# Fitting a small helical binder to a cytidine deaminase

Let's begin with a phenylalanine. Its aromatic ring sits on a loop of our target, a cytidine deaminase from Acidimicrobiia, in a site it shares with a tyrosine, a leucine and stretches of accessible backbone.

Here is the target: MNIDVAIERAVELATAARSDSYAPYSGFNMGAGLVGMNGEEIRGVLIENVSLGLAMCSERVALFTAVVEKVRPRVLALCSKRTGTDLTYPCGACLQVALEIGGPELTIVAVDPDGDRQVVSLDSLLPEGPHRKSPNSTE

And here is the starting design, an 87-residue minibinder: GRLRESIRRLYEEAERFGAHEQIVLGTFLKLFEEAASREDARRRLREFARHNPGYGRSLSREVQRLMLEFVRRNGFDADEFERRFIQ

Backbone model:
């Protein structure tokens, strides 16, 4: 599958899933679309809880499902309304889960409900940390 | 009334924060929006804090301040809320 086709499928999945969010407390809808290395398609939605720490973001639902279904993630799209002018990217905790399950080359797509998007690699979103490989890595 | 106006204003303020903060503030505001009475709102606020002990420390000081000011301005127990939710 061409990467551009995988991105479009992931975006379509995320956008369609968004309205299925379980967000009775905030009303903030979020959907995720994951496309695997063999073209597998997995959805995720925001699942809220009255105890805020138990809420599960849409991208983690999709990533955990990929583990259960033995799917190797290739593209992960997140669809949510913008905050101000900014697209919504996975938070730091969700980025760490994405790294664990999908690896640094996973393609991340932030998309708004109108289809405007930004495509980046997971590695480009990671903060400089103790697990960086080469001490001479720069930029 | 005063509470409804406070709710509307804080929803407007929430728009300038990221998705996480909007979710938290929206959840908080729905306690009051959906309350059948002031006493029901007070009860819902106490339960929210009980279910989320210390969670407020993970929020920016600005969001913490906005929540405390909302609670205080609308006649709810801000000291108890701060103690349970933030501390």
């Amino acid at each position: 599958m061409n990467i551009d086709v995988a991105i479009e499928r992931a975006v379509e999945l995320a956008t369609a899933a968004r309205s299925d969010s379980y967000a009775p407390y905030s009303g903030f809808n979020m959907g995720a679309g994951l496309v695997g290395m063999n073209g597998e398609e997995i959805r995720g939605v925001l699942i809220e809880n009255v105890s805020l720490g138990l809420a599960m973001c849409s991208e983690r639902v999709a990533l955990f499902t990929a583990v259960v279904e033995k799917v190797r993630p290739r593209v992960l799209a997140l669809c949510s309304k913008r905050t101000g002018t900014d697209l919504t990217y996975p938070c730091g905790a969700c980025l760490q889960v994405a790294l664990e399950i999908g690896g640094p080359e996973l393609t991340i797509v932030a998309v708004d409900p109108d289809g405007d998007r930004q495509v980046v690699s997971l590695d480009s979103l990671l903060p400089e940390g103790p697990h960086r490989k080469s001490p001479n890595s720069t930029e | 009334g005063r509470l409804r106006e406070s709710i509307r204003r804080l929803y407007e303020e929430a728009e300038r924060f990221g998705a996480h903060e909007q979710i938290v503030l929206g959840t908080f505001l729905k306690l009051f929006e959906e309350a059948a009475s002031r006493e029901d709102a007070r009860r819902r606020l106490r339960e929210f804090a009980r279910h989320n002990p210390g969670y407020g420390r993970s929020l920016s000081r600005e969001v913490q301040r906005l929540m405390l000011e909302f609670v205080r301005r609308n006649g709810f127990d801000a000291d108890e809320f701060e103690r349970r939710f933030i501390q």

Every structure and outcome you will meet is computed, and nothing has been measured.

At the start, the binder's second helix lays Ala19, Gln22 and Ile23 against that phenylalanine, Phe28, while Thr27 and Lys30 meet target Tyr25. Binder residues Val24, Phe48, Asn52 and Tyr55 gather around target Leu52. A script chooses the replacements, and each variant is built on, and compared with, the best design so far.

## 1. Positions 15, 19 and 23

Changing glutamate 15 to arginine, alanine 19 to proline and isoleucine 23 to glutamine in the binder weakens predicted binding. Target Phe28 stays covered, but position 23 leaves target Ser26, and binder Gln22 loses its hydrogen bond to target Lys81. New packing on target Thr88 and Ser51 apparently cannot compensate, so we keep the starting design.

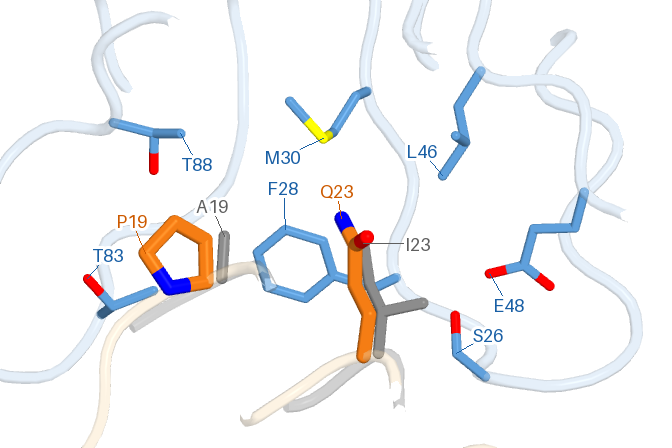
Isoleucine 23 to glutamine and alanine 19 to proline near target Ser26, Phe28 and Thr88, with old side chains gray, new ones orange and target residues blue. In every panel, a dashed line is a polar contact in that particular model; the text goes by what most predictions agree on, which may be fewer bonds.

## 2. Positions 23, 52 and 55

Together, isoleucine 23 to alanine, asparagine 52 to aspartate and tyrosine 55 to histidine are predicted to weaken binding greatly. The binder no longer settles reliably anywhere. Its original Asn52 hydrogen-bonds to the backbone of target Val50 and Leu52; aspartate's side chain cannot donate such a bond, which may contribute.

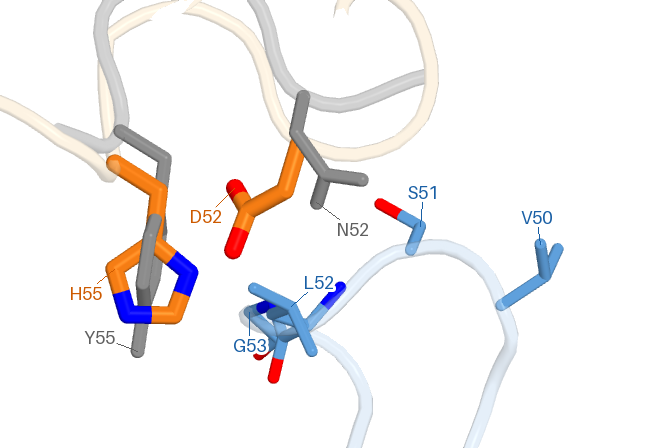
Asparagine 52 to aspartate and tyrosine 55 to histidine, overlaid on the earlier pose beside target Val50, Leu52 and Gly53.

## 3. Positions 19, 22 and 27

The computed outcome for alanine 19 to methionine, glutamine 22 to arginine and threonine 27 to lysine is a large loss. No convincing complex emerges. Arginine may be repelled by target Lys81, the glutamine's hydrogen-bond partner, while the longer side chains at 19 and 27 could crowd target Phe28 and Tyr25.

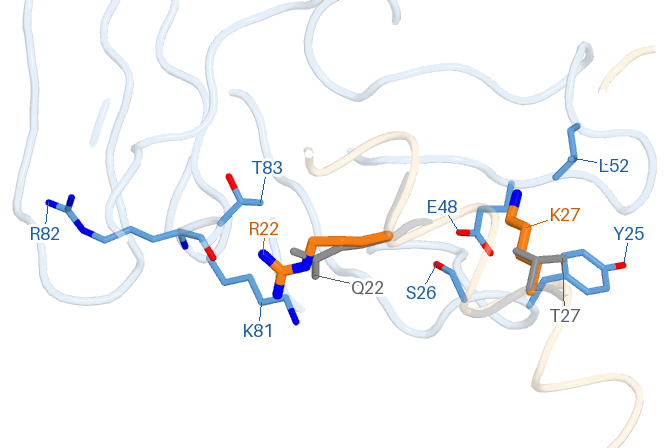
Threonine 27 to lysine and glutamine 22 to arginine, overlaid on the earlier pose near target Tyr25 and Lys81.

## 4. Positions 17, 26 and 48

Per the model, phenylalanine 17 to glycine, glycine 26 to threonine and phenylalanine 48 to valine probably impair recognition. Originally the first two positions only graze the target, whereas Phe48 rests on target Leu52. Valine may fall short of it, though the variant's placement is too uncertain to tell.

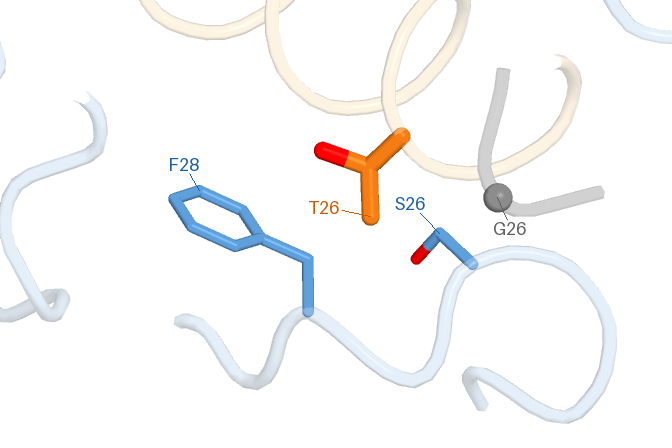
Glycine 26 to threonine beside target Ser26 and Phe28.

## 5. Positions 19, 22 and 51

According to the prediction, alanine 19 to tryptophan, glutamine 22 to arginine and histidine 51 to arginine make the binder worse at holding the target. We have no dependable geometry here. Tryptophan may be too bulky beside target Phe28, and arginine may not reproduce the histidine's fit against target Val50.

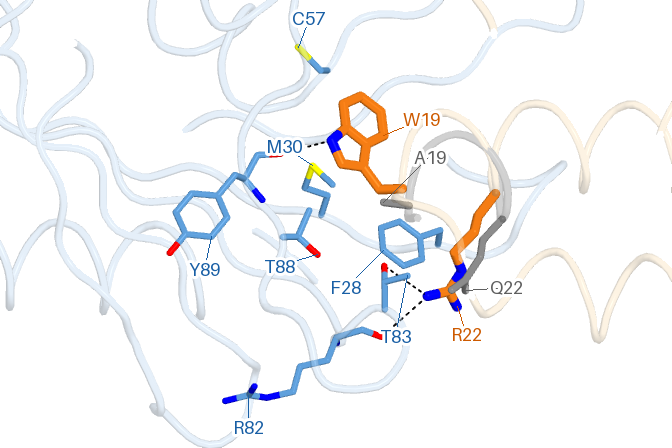
Alanine 19 to tryptophan and glutamine 22 to arginine near target Phe28, Met30 and Arg82.

## 6. Positions 26, 48 and 52

Changing glycine 26 to glutamine, phenylalanine 48 to leucine and asparagine 52 to leucine sharply weakens predicted binding, and the docking becomes unreliable. Leucine is about the size of asparagine, but its side chain cannot hydrogen-bond to the target backbone, a plausible part of the loss.

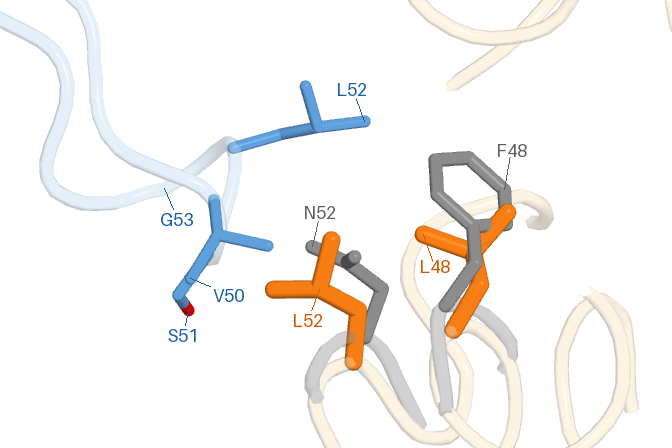
Asparagine 52 to leucine and phenylalanine 48 to leucine, overlaid on the earlier pose near target Val50 and Leu52.

## 7. Position 24

On its own, valine 24 to leucine is predicted to leave binding about unchanged. Although larger, leucine only brushes target Leu52, where valine packs against it. Binder Gln22 also loses its contacts with target Phe28 and Lys81. The contacts don't explain why this costs so little, and we retain valine.

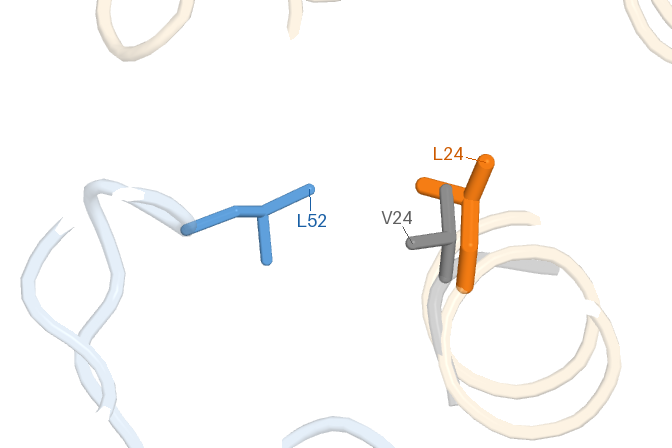
Valine 24 to leucine beside target Leu52.

## 8. Positions 15, 27 and 30

For glutamate 15 to aspartate, threonine 27 to serine and lysine 30 to leucine, the computed outcome is a loss, with the binder's position in doubt. Serine offers target Tyr25 less surface than threonine, and leucine lacks the amino group for a hydrogen bond to the backbone of target Pro24. Either could matter.

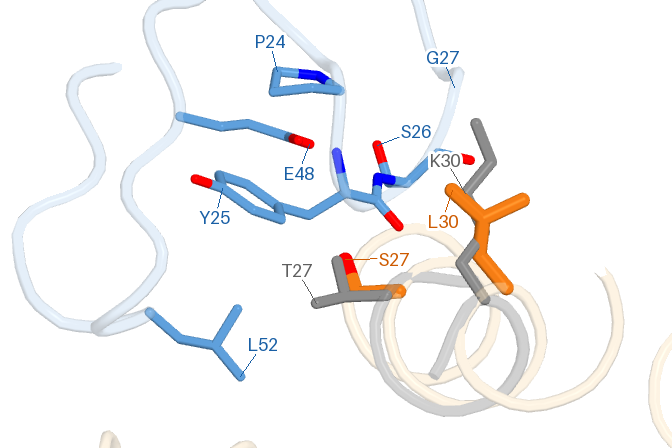
Threonine 27 to serine and lysine 30 to leucine near target Pro24, Tyr25 and Leu52.

## 9. Positions 34, 51 and 52

Per the model, glutamate 34 to tyrosine, histidine 51 to methionine and asparagine 52 to methionine probably impair recognition severely. No trustworthy arrangement appears. Binder Glu34 has no lasting contact to lose, so suspicion falls on the methionines, which replace polar residues facing target Val50 through Leu52.

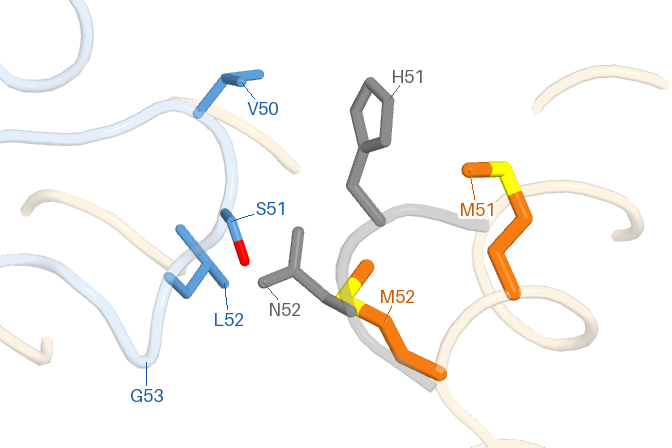
Asparagine 52 to methionine and histidine 51 to methionine near target Val50, Ser51 and Leu52.

## 10. Positions 24, 27 and 55

The prediction is that valine 24 to isoleucine, threonine 27 to methionine and tyrosine 55 to alanine make the binder far worse at holding the target, with no clear placement. All the original residues touch target Leu52, so reshaping them together may spoil the hollow that receives it. The starting design remains the best design so far.

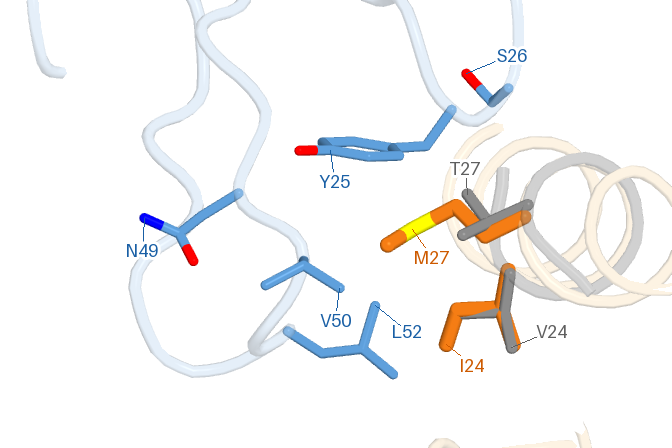
Threonine 27 to methionine and valine 24 to isoleucine near target Tyr25 and Leu52.

## 11. Positions 30, 55 and 68

Changing lysine 30 to arginine, tyrosine 55 to leucine and leucine 68 to valine strengthens predicted binding. Arg30 keeps the hydrogen bond to target Pro24 and adds packing on Ser26. Leu55 touches target Leu52 but misses Gly53, and Val68, in the fourth helix, makes no steady contact.

Elsewhere, binder Glu15 and Gln22 gain hydrogen bonds to the backbone of target Gly84 and Arg82, and binder Ile23 reaches target Leu46, although binder Phe48 and Asn52 stop packing against target Leu52. We cannot credit any one replacement, and all three go forward.

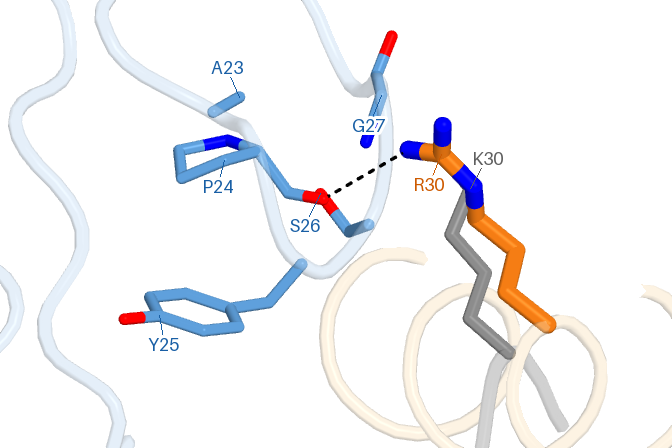
Lysine 30 to arginine beside target Pro24, Tyr25 and Ser26.

## 12. Position 55

Against the best design so far, the computed outcome for leucine 55 to tyrosine is a gain. The restored ring spans target Leu52 and Gly53, and binder Phe48 and Asn52 close on that leucine again. A flat ring plausibly suits the surface that glycine leaves open. This seems to outweigh contacts lost from binder Ile23 and Thr27 to target Ser26, and from binder His51 to target Ser51. We keep tyrosine.

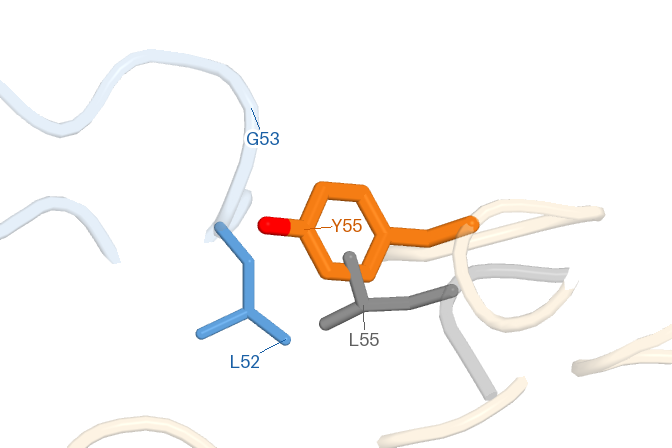
Leucine 55 to tyrosine beside target Leu52 and Gly53.

## 13. Position 30

Arginine 30 to lysine is predicted to weaken binding greatly. In the best design so far, arginine hydrogen-bonds to the backbone of target Pro24 and Ser26. Lysine lies against target Tyr25 and Ser26 without those bonds. Since both are positive, hydrogen bonding looks more important here than charge alone. Arginine stays.

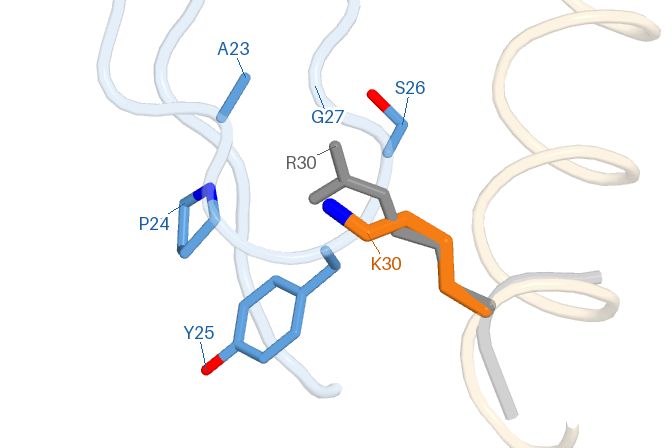
Arginine 30 to lysine beside target Pro24, Tyr25 and Ser26.

## 14. Position 79

Per the model, aspartate 79 to glutamate probably leaves recognition intact. The charge is conserved, and neither side chain steadily contacts the target from this spot in the fifth helix. We don't carry it forward.

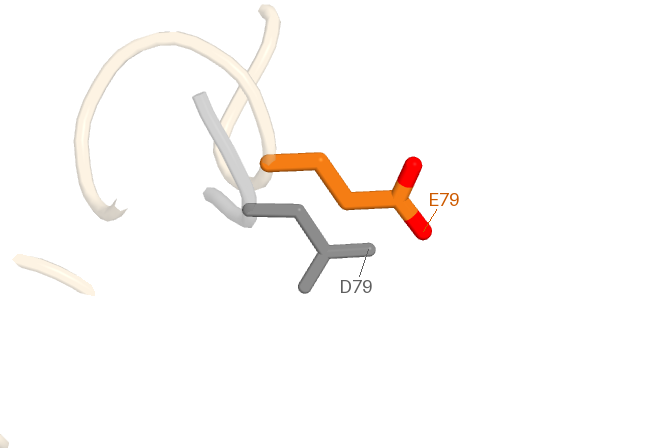
Aspartate 79 to glutamate, with no target residue near enough to draw.

## 15. Positions 20, 26 and 30

According to the prediction, histidine 20 to glutamine, glycine 26 to tyrosine and arginine 30 to lysine make the binder better at holding the target. Where glycine hardly reaches the surface, Tyr26 lies against target Ser26 and Phe28 and hydrogen-bonds to Lys81. Position 20 has no persistent contact before or after.

Notice that binder Lys30 now does bond to the backbone of target Pro24, so its value seems to depend on its surroundings. Tyrosine is the tempting explanation for the gain, but no variant isolates it. We adopt all three.

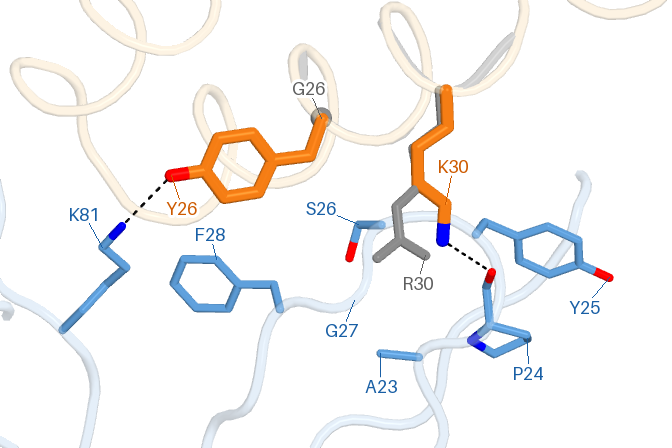
Arginine 30 to lysine and glycine 26 to tyrosine near target Pro24, Ser26, Phe28 and Lys81.

## 16. Positions 15, 17 and 30

Changing glutamate 15 to tyrosine, phenylalanine 17 to tyrosine and lysine 30 to tryptophan greatly weakens predicted binding. Position 15 keeps its backbone bond with target Gly84, and 17 still skims target Thr83. Trp30, however, holds only target Tyr25, giving up Ser26 and the Pro24 bond, a likely cost. Binder Gln22 and His51 also lose their links to target Arg82 and Val50.

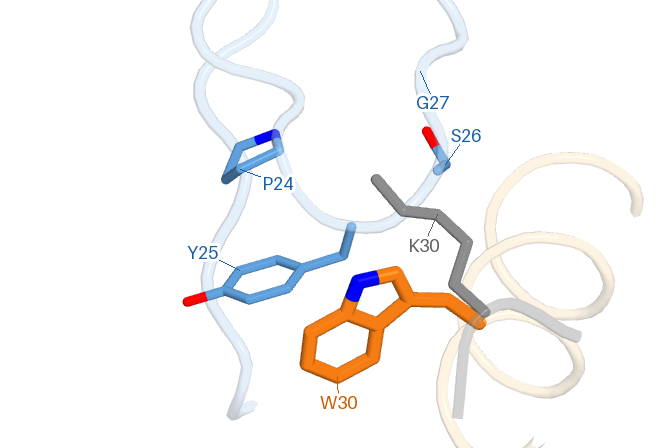
Lysine 30 to tryptophan beside target Pro24, Tyr25 and Ser26.

## 17. Positions 16, 22 and 27

Arginine 16 to glutamine, glutamine 22 to methionine and threonine 27 to leucine are predicted to weaken binding severely, leaving no credible complex. Binder Arg16 is peripheral. More likely, methionine cannot replace glutamine's bond to the backbone of target Arg82, or leucine fits poorly against target Tyr25.

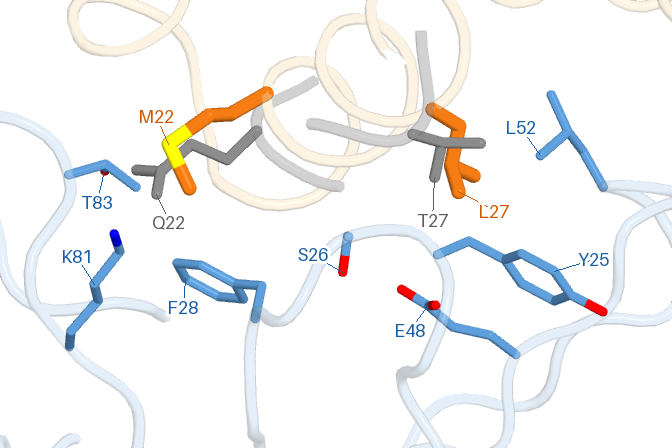
Glutamine 22 to methionine and threonine 27 to leucine near target Tyr25, Phe28 and Lys81.

## 18. Positions 17, 19 and 23

For phenylalanine 17 to tyrosine, alanine 19 to phenylalanine and isoleucine 23 to valine, the computed outcome is a loss. Position 17 remains marginal. Phe19 adds contact with target Met30 and Thr88, but Val23 misses target Leu46, and binder Gln22 and Tyr26 lose their hydrogen bonds to target Arg82 and Lys81. Perhaps the added bulk nudges the helix out of alignment.

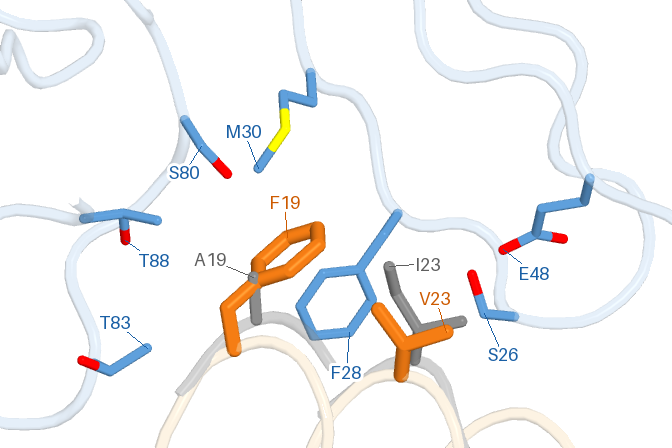
Alanine 19 to phenylalanine and isoleucine 23 to valine near target Phe28, Met30 and Thr88.

## 19. Positions 16, 27 and 52

Per the model, arginine 16 to leucine, threonine 27 to aspartate and asparagine 52 to histidine probably impair recognition severely. With the placement unresolved, we can only infer why. Aspartate would put a charge against target Tyr25, and histidine may miss asparagine's bond to the backbone of target Leu52.

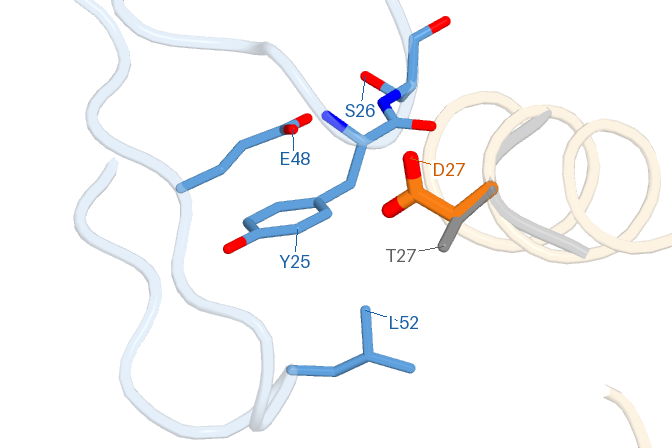
Threonine 27 to aspartate, overlaid on the earlier pose near target Tyr25, Glu48 and Leu52.

## What this target wants

The overall best is variant 15, predicted to bind far better than the start. Its net replacements are histidine 20 to glutamine, glycine 26 to tyrosine and leucine 68 to valine.

Here is its sequence: GRLRESIRRLYEEAERFGAQEQIVLYTFLKLFEEAASREDARRRLREFARHNPGYGRSLSREVQRLMVEFVRRNGFDADEFERRFIQ

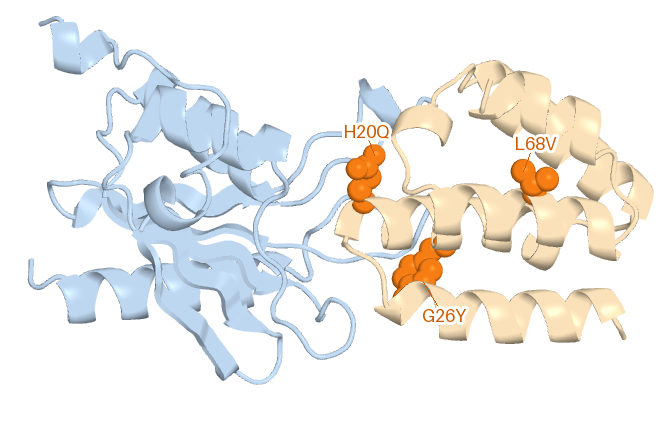
The whole final complex, with the target pale blue, the binder pale orange and side chains that differ from the start as orange spheres.

Around target Phe28, the predictions favor a helix carrying a small Ala19, a hydrophobic Ile23 long enough to reach target Leu46, and a Tyr26 that both packs and bonds to target Lys81. Around target Leu52, they favor a hydrophobic cradle of Val24, Phe48 and Tyr55, where tyrosine beats leucine in a direct comparison. Alongside, a compact Thr27 meets target Tyr25, and His51 covers target Val50.

They also favor hydrogen bonds to the target's backbone: from Gln22 to target Arg82, from Asn52 to target Leu52, from the backbone of position 15 to target Gly84, and from arginine or lysine at 30 to target Pro24, provided the surrounding design lets that bond form.

They disfavor bulk at 19, charged or larger side chains at 27, hydrophobic ones at 30, and giving up the amides at 22 and 52. Those warnings come from combined replacements, so each is tentative. The broader predicted preference is to cover the target's phenylalanine and leucine while keeping the neighboring hydrogen bonds in place.